Scientist: The target is a type II secretion system protein from Thermus thermophilus.

Target sequence: MYDPLSDAVSRTEGYLKQVRAKAMATTSAYRVSVNGNRLEAAYAGTCRSPSFTPDPALQMELPQGVSAALTPGGAALCFTSRGLLMLLNGGSYTGEPILTLRDTPGRSKALKLLLGGGVVRQ

Starting antibody Fv, numbered sequentially along each chain: VH: EVQLVESGGGLVQPKGSLKLSCAASGFTFRYYNMNWVRQAPGKGLEWVARIKSKSDDAVTYYADSVKDRFTISRDDSQSMLYLQMNNLKTEDTAMYYCVRALSDYWGQGTSVTVSS VL: DIQMTQSPASLSASVGETVTITCRASGNLSGFLAWFQQKQGKSPQLLVYNAANLKDGVPSRFSGSGSGTQYSLKINSLQPEDFGSYYCQHDDESSQTFGGGTKLEIK

Structure prediction before any mutation:
């Protein structure tokens, strides 16, 4: 039976691993931003670059009725060329970032982003 | 078309009881968390209670102001949401709204007045 | 457990002006913040969910933004139908919390 929330968790896990692998393979930094029902990737020389170039091949829409939010809000994820995670625009946040997926009925699932670049279901 | 229709409001004396109902249609009710939200005359919105879908064991949560006095329940076979209100106080006077899930749809409200 | 402080409590503006309403929280909301419009005598209507996502059918002159503990609703080029009350709301596993509301009046 199709479950959009479970599908979104699986797709998002795969997407984050794919972006991380691309950063290492291209020796580039890759930023992931959450934009409503979409995750978007952009690259630069480093995670500290003042500007990033969008990568159209690494755009992902979430299933209908599923949305995502990153903790801390307003932040973005950045994978270094070595595959490590930096948090962009995180302010004073000191914990591991969390990506929460939520569906129309109000159910939610979370993915924790590890500083080593791994992703763990919560 | 999603519709939520509340009923059961009215005038009741302090320490009395009242049961509100909400008839839901236009969506698969059993999949959705449901809430009651109230608004006292001329005041803001106050969340009252939540009941989760049966797949989450129909777990309930209550605002501190109504805890132990109000009971939220659901009947998925009839697509009905209920609020049993006991030991009513004048501060419970409000318009009561049936609210779906993340508040994407609201009913028209049913008015409750608690007055001697 | 989250406290929500909405400002201003009331606001007067003319048609065509741009206004911003803010909502501040006592803890990190993880972007799960919504904005509602309520016209007098009517039920609230969802405008924005998850901080910045417009509900279908809401005019693009409405926009939400913010992160962490501070969020804003911006209304560009106010129209006569935009006057009314506005509420922010946080929804989590166990509860909903509403801001105190902002009454937006013409003039």
């Amino acid at each position: 039976m199709y479950d959009p929330l479970s599908d979104a968790v699986s797709r998002t896990e795969g997407y984050l691993k794919q972006v991380r692998a691309k950063a290492m393979a291209t020796t580039s930094a890759y930023r992931v931003s959450v934009n409503g029902n979409r995750l978007e990737a952009a690259y630069a020389g480093t995670c500290r670059s003042p500007s990033f170039t969008p990568d159209p091949a690494l755009q992902m829409e979430l299933p209908q009725g599923v949305s995502a939010a990153l903790t801390p809000g307003g932040a973005a994820l950045c994978f270094t060329s070595r595959g490590l995670l930096m948090l962009l625009n995180g302010g004073s946040y000191t914990g591991e970032p969390i990506l929460t997926l939520r569906d129309t009925p109000g159910r939610s699932k979370a993915l924790k982003l590890l500083l080593g670049g791994g992703v763990v279901r919560q | 078309e999603v519709q939520l229709v509340e009923s059961g409001g009215g005038l009741v004396q302090p320490k009395g009881s009242l049961k509100l109902s909400c008839a839901a249609s236009g969506f698969t009710f059993r999949y959705y968390n449901m809430n009651w939200v109230r608004q006292a005359p001329g005041k803001g919105l106050e969340w009252v209670a939540r009941i989760k879908s049966k797949s989450d064991d129909a777990v309930t949560y209550y605002a501190d102001s109504v805890k132990d006095r109000f009971t939220i329940s659901r009947d998925d076979s009839q697509s009905m949401l209920y609020l049993q209100m006991n030991n009513l106080k004048t501060e419970d006077t409000a318009m009561y709204y049936c609210v779906r899930a993340l508040s994407d749809y609201w009913g028209q409200g049913t008015s409750v007045t608690v007055s001697s | 457990d989250i406290q929500m402080t909405q400002s201003p409590a009331s606001l007067s503006a003319s048609v065509g002006e741009t206004v911003t309403i803010t909502c501040r929280a006592s803890g990190n909301l993880s972007g799960f913040l919504a904005w509602f419009q309520q016209k007098q005598g009517k039920s609230p209507q969802l405008l924005v969910y998850n901080a910045a996502n417009l509900k279908d059918g809401v005019p693009s002159r409405f926009s939400g933004s913010g992160s962490g503990t501070q969020y804003s609703l911006k209304i560009n080029s106010l129209q006569p139908e935009d006057f009314g009350s506005y509420y922010c709301q946080h929804d989590d596993e166990s509860s909903q919390t509403f801001g105190g509301g902002t009454k937006l009046e013409i003039k």

All structures and binding outcomes here are computed, not measured.

What happens with glutamate in place of light-chain Asn53 in CDR-L2, plus tyrosine in place of light-chain Asp91 in CDR-L3?

Colleague: That candidate ranks worse. One loop gains a negative charge and the other loses one, but neither this design nor the start docks reliably, so contacts offer no explanation.

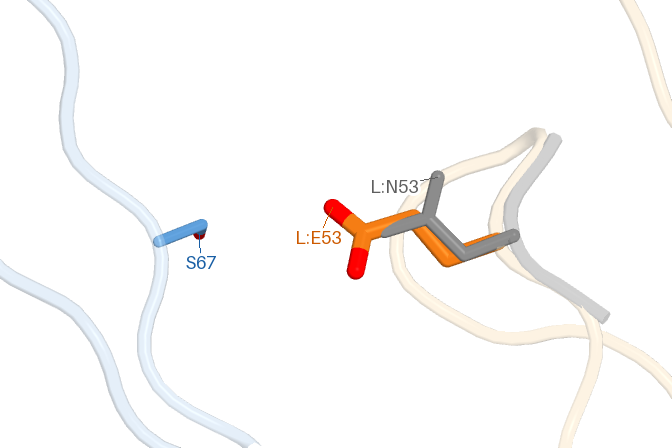
Glutamate in place of light-chain Asn53 near target Ser67, with old side chains gray, new ones orange and target residues blue. In every panel, a dashed line is a polar contact in that particular model; the discussion ignores those that don't recur across predictions.

Scientist: And valine in place of heavy-chain Ala101, in CDR-H3?

Colleague: It is computed to be unfavorable. Valine adds branched bulk, though with the docking still uncertain, a clash is only a guess.

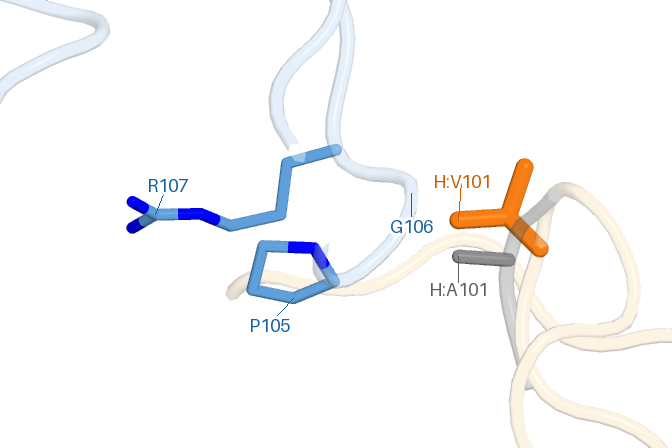
Valine in place of heavy-chain Ala101, with target Pro105, Gly106 and Arg107.

Scientist: What about glutamine in place of light-chain Phe32, in CDR-L1?

Colleague: The ranking is essentially unchanged. Neither the aromatic ring nor the polar amide yields a dependable binding position, so the start remains the running best.

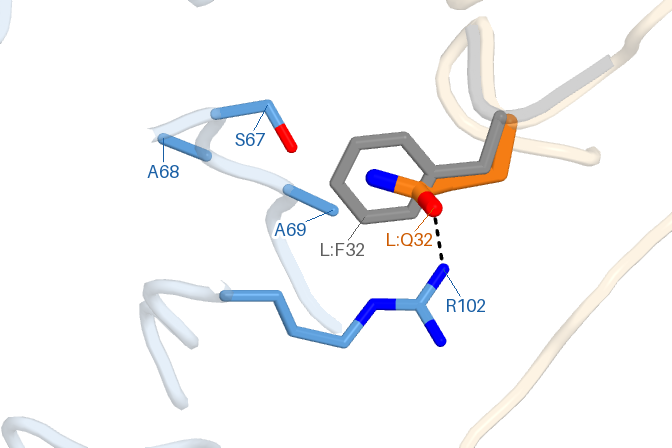
Glutamine in place of light-chain Phe32, with target Ser67, Ala68, Ala69 and Arg102.

Scientist: How does proline in place of heavy-chain Leu102 fare, in CDR-H3?

Colleague: Predicted binding is weaker. Proline restricts the backbone and removes its amide hydrogen, which might distort the loop, but there are no trustworthy contacts to compare.

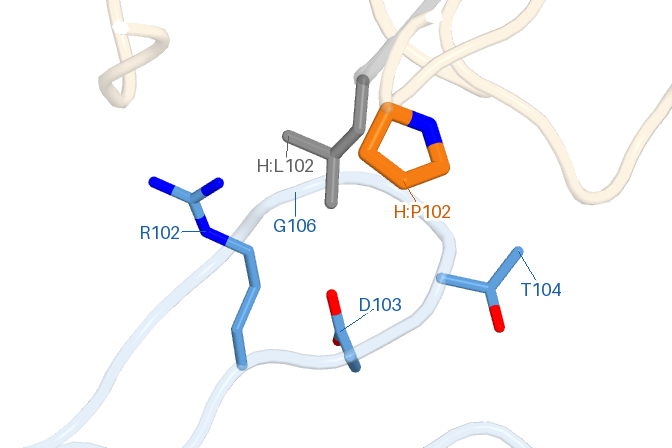
Proline in place of heavy-chain Leu102, with target Arg102, Asp103, Thr104 and Gly106.

Scientist: Suppose the heavy chain has lysine in place of Leu102, plus glycine in place of Asp56 in CDR-H2?

Colleague: The pair ranks worse. Both replacements make the antibody more positive, and glycine adds flexibility. The docking stays unresolved, and neither can be blamed individually.

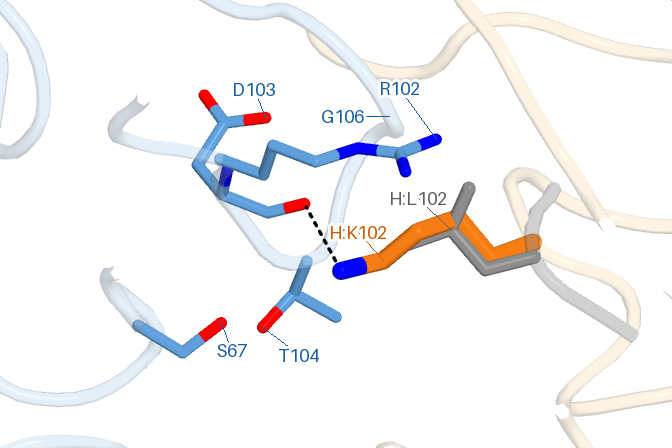
Lysine in place of heavy-chain Leu102, with target Ser67, Arg102, Asp103, Thr104 and Gly106.

Scientist: What does phenylalanine in place of heavy-chain Ser103 do, in CDR-H3?

Colleague: Predicted affinity rises sharply, making this the running best. The antibody now takes a defined position, yet Phe103 has no persistent contact with the target. The ring may act indirectly, supporting the loop or the pairing of the two chains.

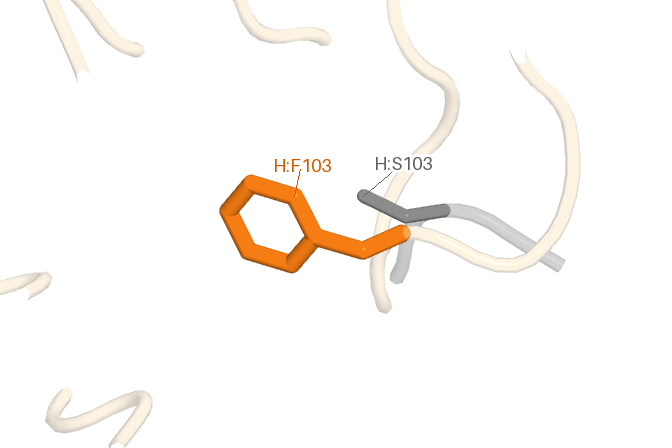
Phenylalanine in place of heavy-chain Ser103, with no target residue close enough to draw.

Scientist: On that design, what about lysine in place of heavy-chain Tyr31, in CDR-H1?

Colleague: It ranks about level and is not kept. Both side chains only graze target Pro105, which suggests that this position contributes little.

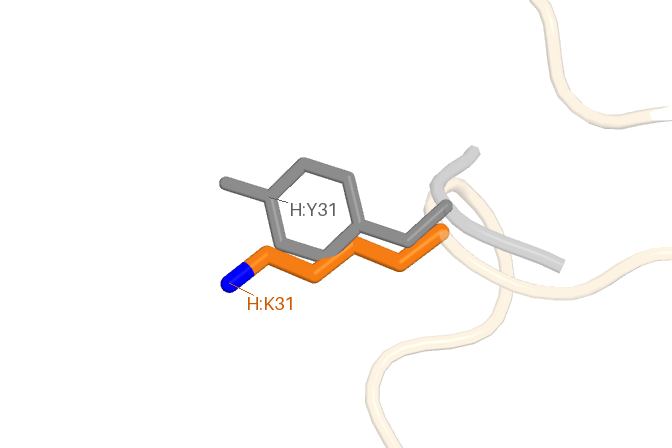
Lysine in place of heavy-chain Tyr31, with no target residue close enough to draw.

Scientist: And next door, threonine in place of heavy-chain Tyr32?

Colleague: That is predicted to destabilize the complex greatly. Tyrosine rests against target loop residues Thr104 and Pro105, and with threonine the docking becomes uncertain. Aromatic faces pair well with proline rings, and threonine is probably too small to supply that surface.

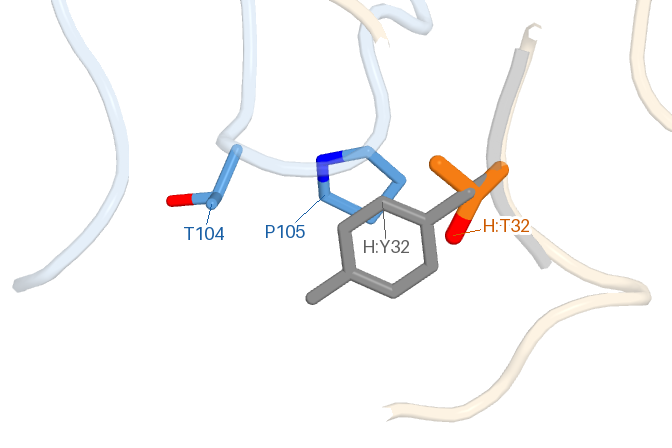
Threonine in place of heavy-chain Tyr32, with target Thr104 and Pro105.

Scientist: How about aspartate in place of light-chain Ser30, in CDR-L1?

Colleague: Predicted binding is much weaker. Serine lightly brushes target Leu70, Thr71 and Gly73, while aspartate leaves no reliable arrangement. A carboxylate is costly to strip of water, and these uncharged neighbors may offer little compensation.

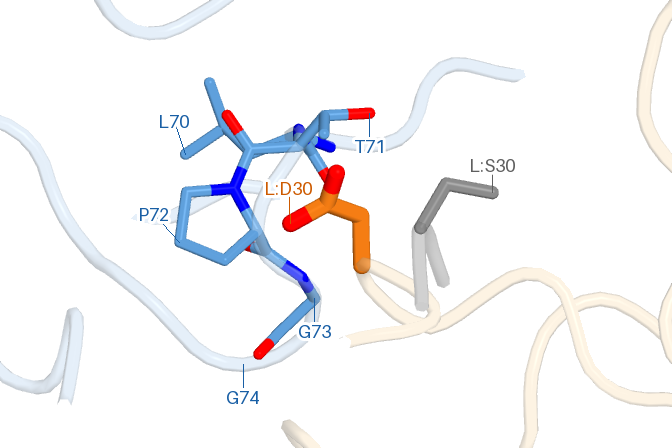
Aspartate in place of light-chain Ser30, with target Leu70, Thr71, Pro72, Gly73 and Gly74.

Scientist: What comes of arginine in place of heavy-chain Tyr32?

Colleague: It ranks far worse. The defined fit against target Thr104 and Pro105 is lost. Arginine is large but flexible and charged, so size alone apparently cannot substitute for the ring.

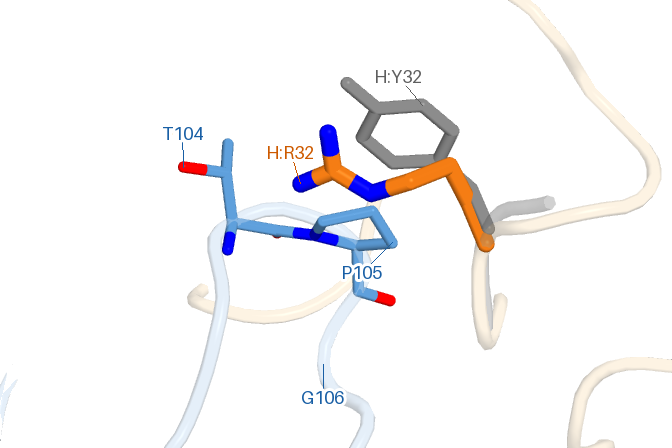
Arginine in place of heavy-chain Tyr32, with target Thr104, Pro105 and Gly106.

Scientist: What if the light chain has leucine in place of Phe32, plus glutamine in place of Asn50 in CDR-L2?

Colleague: Predicted affinity falls steeply. In the running best, Phe32 lies against target Ala68, Ala69, Thr100 and Arg102, and Asn50 hydrogen-bonds to target Ser67. The candidate no longer docks convincingly. Leucine lacks the flat face and glutamine's longer reach may misplace the amide, so either or both could be responsible.

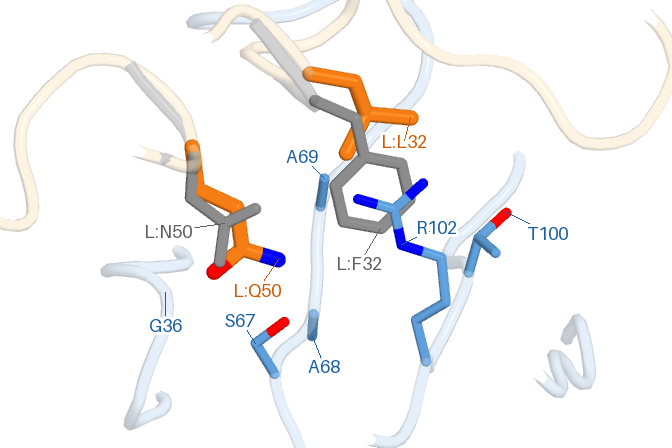
Leucine and glutamine in place of light-chain Phe32 and Asn50, with target Gly36, Ser67, Ala68, Ala69, Thr100 and Arg102.

Scientist: And tryptophan in place of heavy-chain Tyr32, with glutamate in place of light-chain Asn28 in CDR-L1?

Colleague: Predicted binding hardly changes, so the running best stays. Tryptophan preserves the aromatic contact with target Thr104 and Pro105. Glutamate retains asparagine's contact with target Pro72, reaches Tyr93, and hydrogen-bonds to the side chain and backbone of Ser92. The added contacts bring no net gain, although the two replacements could offset each other.

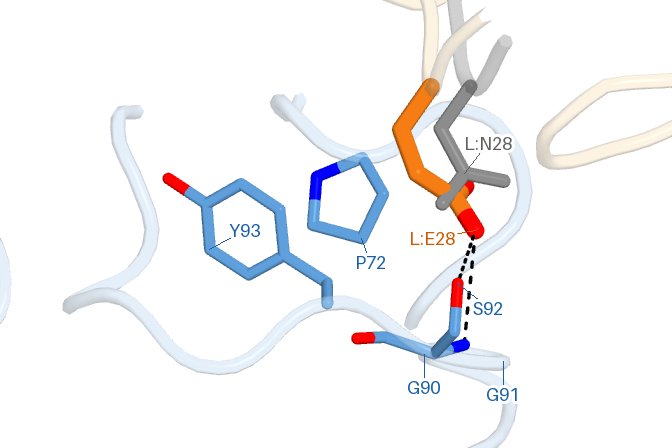
Glutamate in place of light-chain Asn28, with target Pro72, Gly90, Gly91, Ser92 and Tyr93.

Scientist: What about serine in place of light-chain Asn28, alone?

Colleague: It is computed to be favorable and becomes the running best. The contact shifts from target Pro72 to Tyr93. A smaller polar side chain may let the loop settle more comfortably, since reaching Tyr93, which glutamate also does, is not clearly enough.

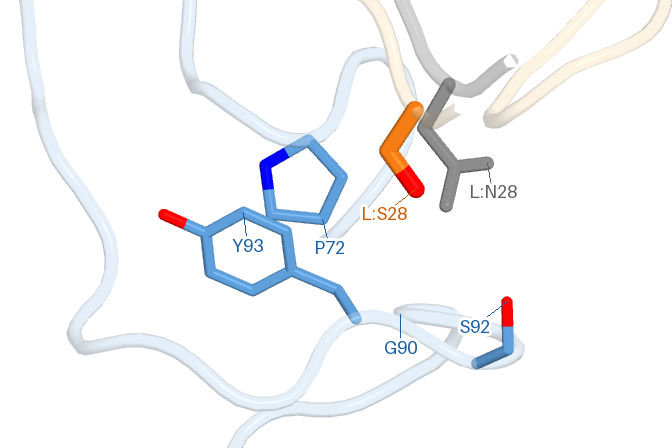
Serine in place of light-chain Asn28, with target Pro72, Gly90, Ser92 and Tyr93.

Scientist: How does the heavy chain do with serine in place of Tyr31 and phenylalanine in place of Leu102?

Colleague: This candidate ranks worse and is dropped. Serine skims target Pro105 just as tyrosine does. Leucine nestles against target Arg102, Thr104 and Gly106, whereas phenylalanine loses Thr104. That hints at a poorer fit for the rigid ring, though the replacements are not separated.

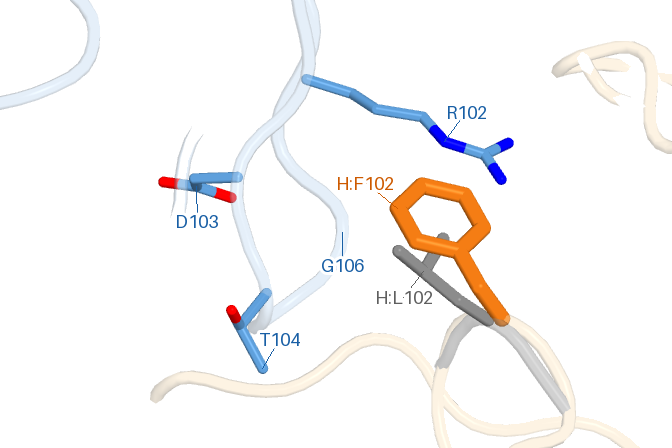
Phenylalanine in place of heavy-chain Leu102, with target Arg102, Asp103, Thr104 and Gly106.

Scientist: And in the light chain, isoleucine in place of Leu29 in CDR-L1, with threonine in place of Ala51 in CDR-L2?

Colleague: Together they are predicted to stabilize the complex, and both enter the running best. Residue 29 keeps its backbone hydrogen bond to the backbone of target Gly73, and residue 51 has no lasting target contact in either form. Contacts do not explain the gain, but these branched side chains might brace the loops internally.

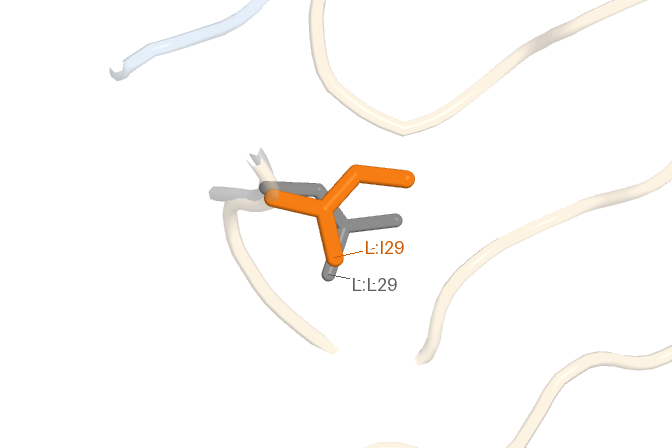
Isoleucine in place of light-chain Leu29, with no target residue close enough to draw.

Scientist: What about phenylalanine in place of heavy-chain Tyr32?

Colleague: It ranks about the same, and tyrosine stays. Phenylalanine also sits against target Thr104 and Pro105, suggesting that the ring matters and the hydroxyl is dispensable.

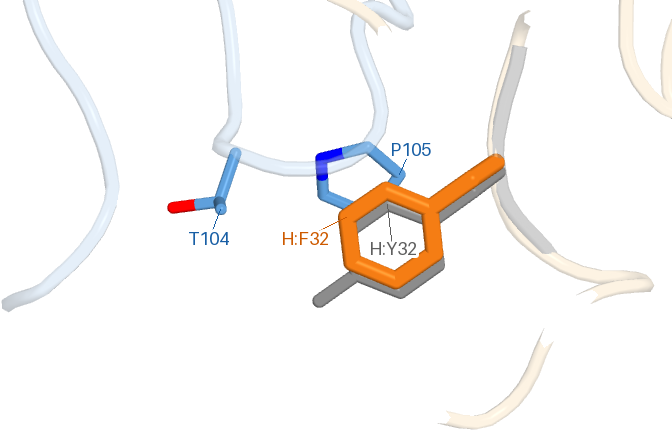
Phenylalanine in place of heavy-chain Tyr32, with target Thr104 and Pro105.

Scientist: Which design is best overall?

Colleague: The one carrying heavy-chain Phe103 and light-chain Ser28, Ile29 and Thr51. It ranks far better than the start, with a confidently predicted interface.

Its sequence: VH: EVQLVESGGGLVQPKGSLKLSCAASGFTFRYYNMNWVRQAPGKGLEWVARIKSKSDDAVTYYADSVKDRFTISRDDSQSMLYLQMNNLKTEDTAMYYCVRALFDYWGQGTSVTVSS VL: DIQMTQSPASLSASVGETVTITCRASGSISGFLAWFQQKQGKSPQLLVYNTANLKDGVPSRFSGSGSGTQYSLKINSLQPEDFGSYYCQHDDESSQTFGGGTKLEIK

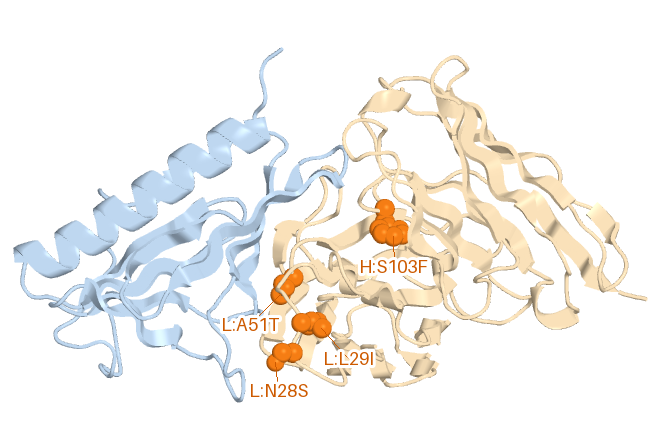
The whole final complex, with the target pale blue, the binder pale orange and side chains that differ from the start as orange spheres.

Scientist: What does this target want from a binder?

Colleague: In the heavy chain, the predictions favor an aromatic ring at 32 against target Thr104 and Pro105, small Ala101 beside target Pro105, and aliphatic Leu102 against target Arg102, Thr104 and Gly106. Heavy-chain Asn33 adds hydrogen bonds to the target backbone at Pro105 and Gly106. Phenylalanine at heavy-chain 103 gives the largest predicted gain, apparently from behind the interface.

In the light chain, they favor small serines at 28 and 30, beside target Tyr93 and Thr71, and the pairing of Ile29 with Thr51. Backbone hydrogen bonds link light-chain Gly31 to target Leu70, and both light-chain Ile29 and framework Gly68 to target Gly73. Light-chain Phe32 covers the target strands around Ala68 and Thr100, acidic light-chain Asp91 forms a salt bridge with target Arg102, and light-chain Glu93 hydrogen-bonds to target Ser108.

The predictions argue against threonine or arginine at heavy-chain 32, aspartate at light-chain 30, and combining leucine at light-chain 32 with glutamine at 50. With less structural evidence, they also disfavor valine at heavy-chain 101 and proline at heavy-chain 102.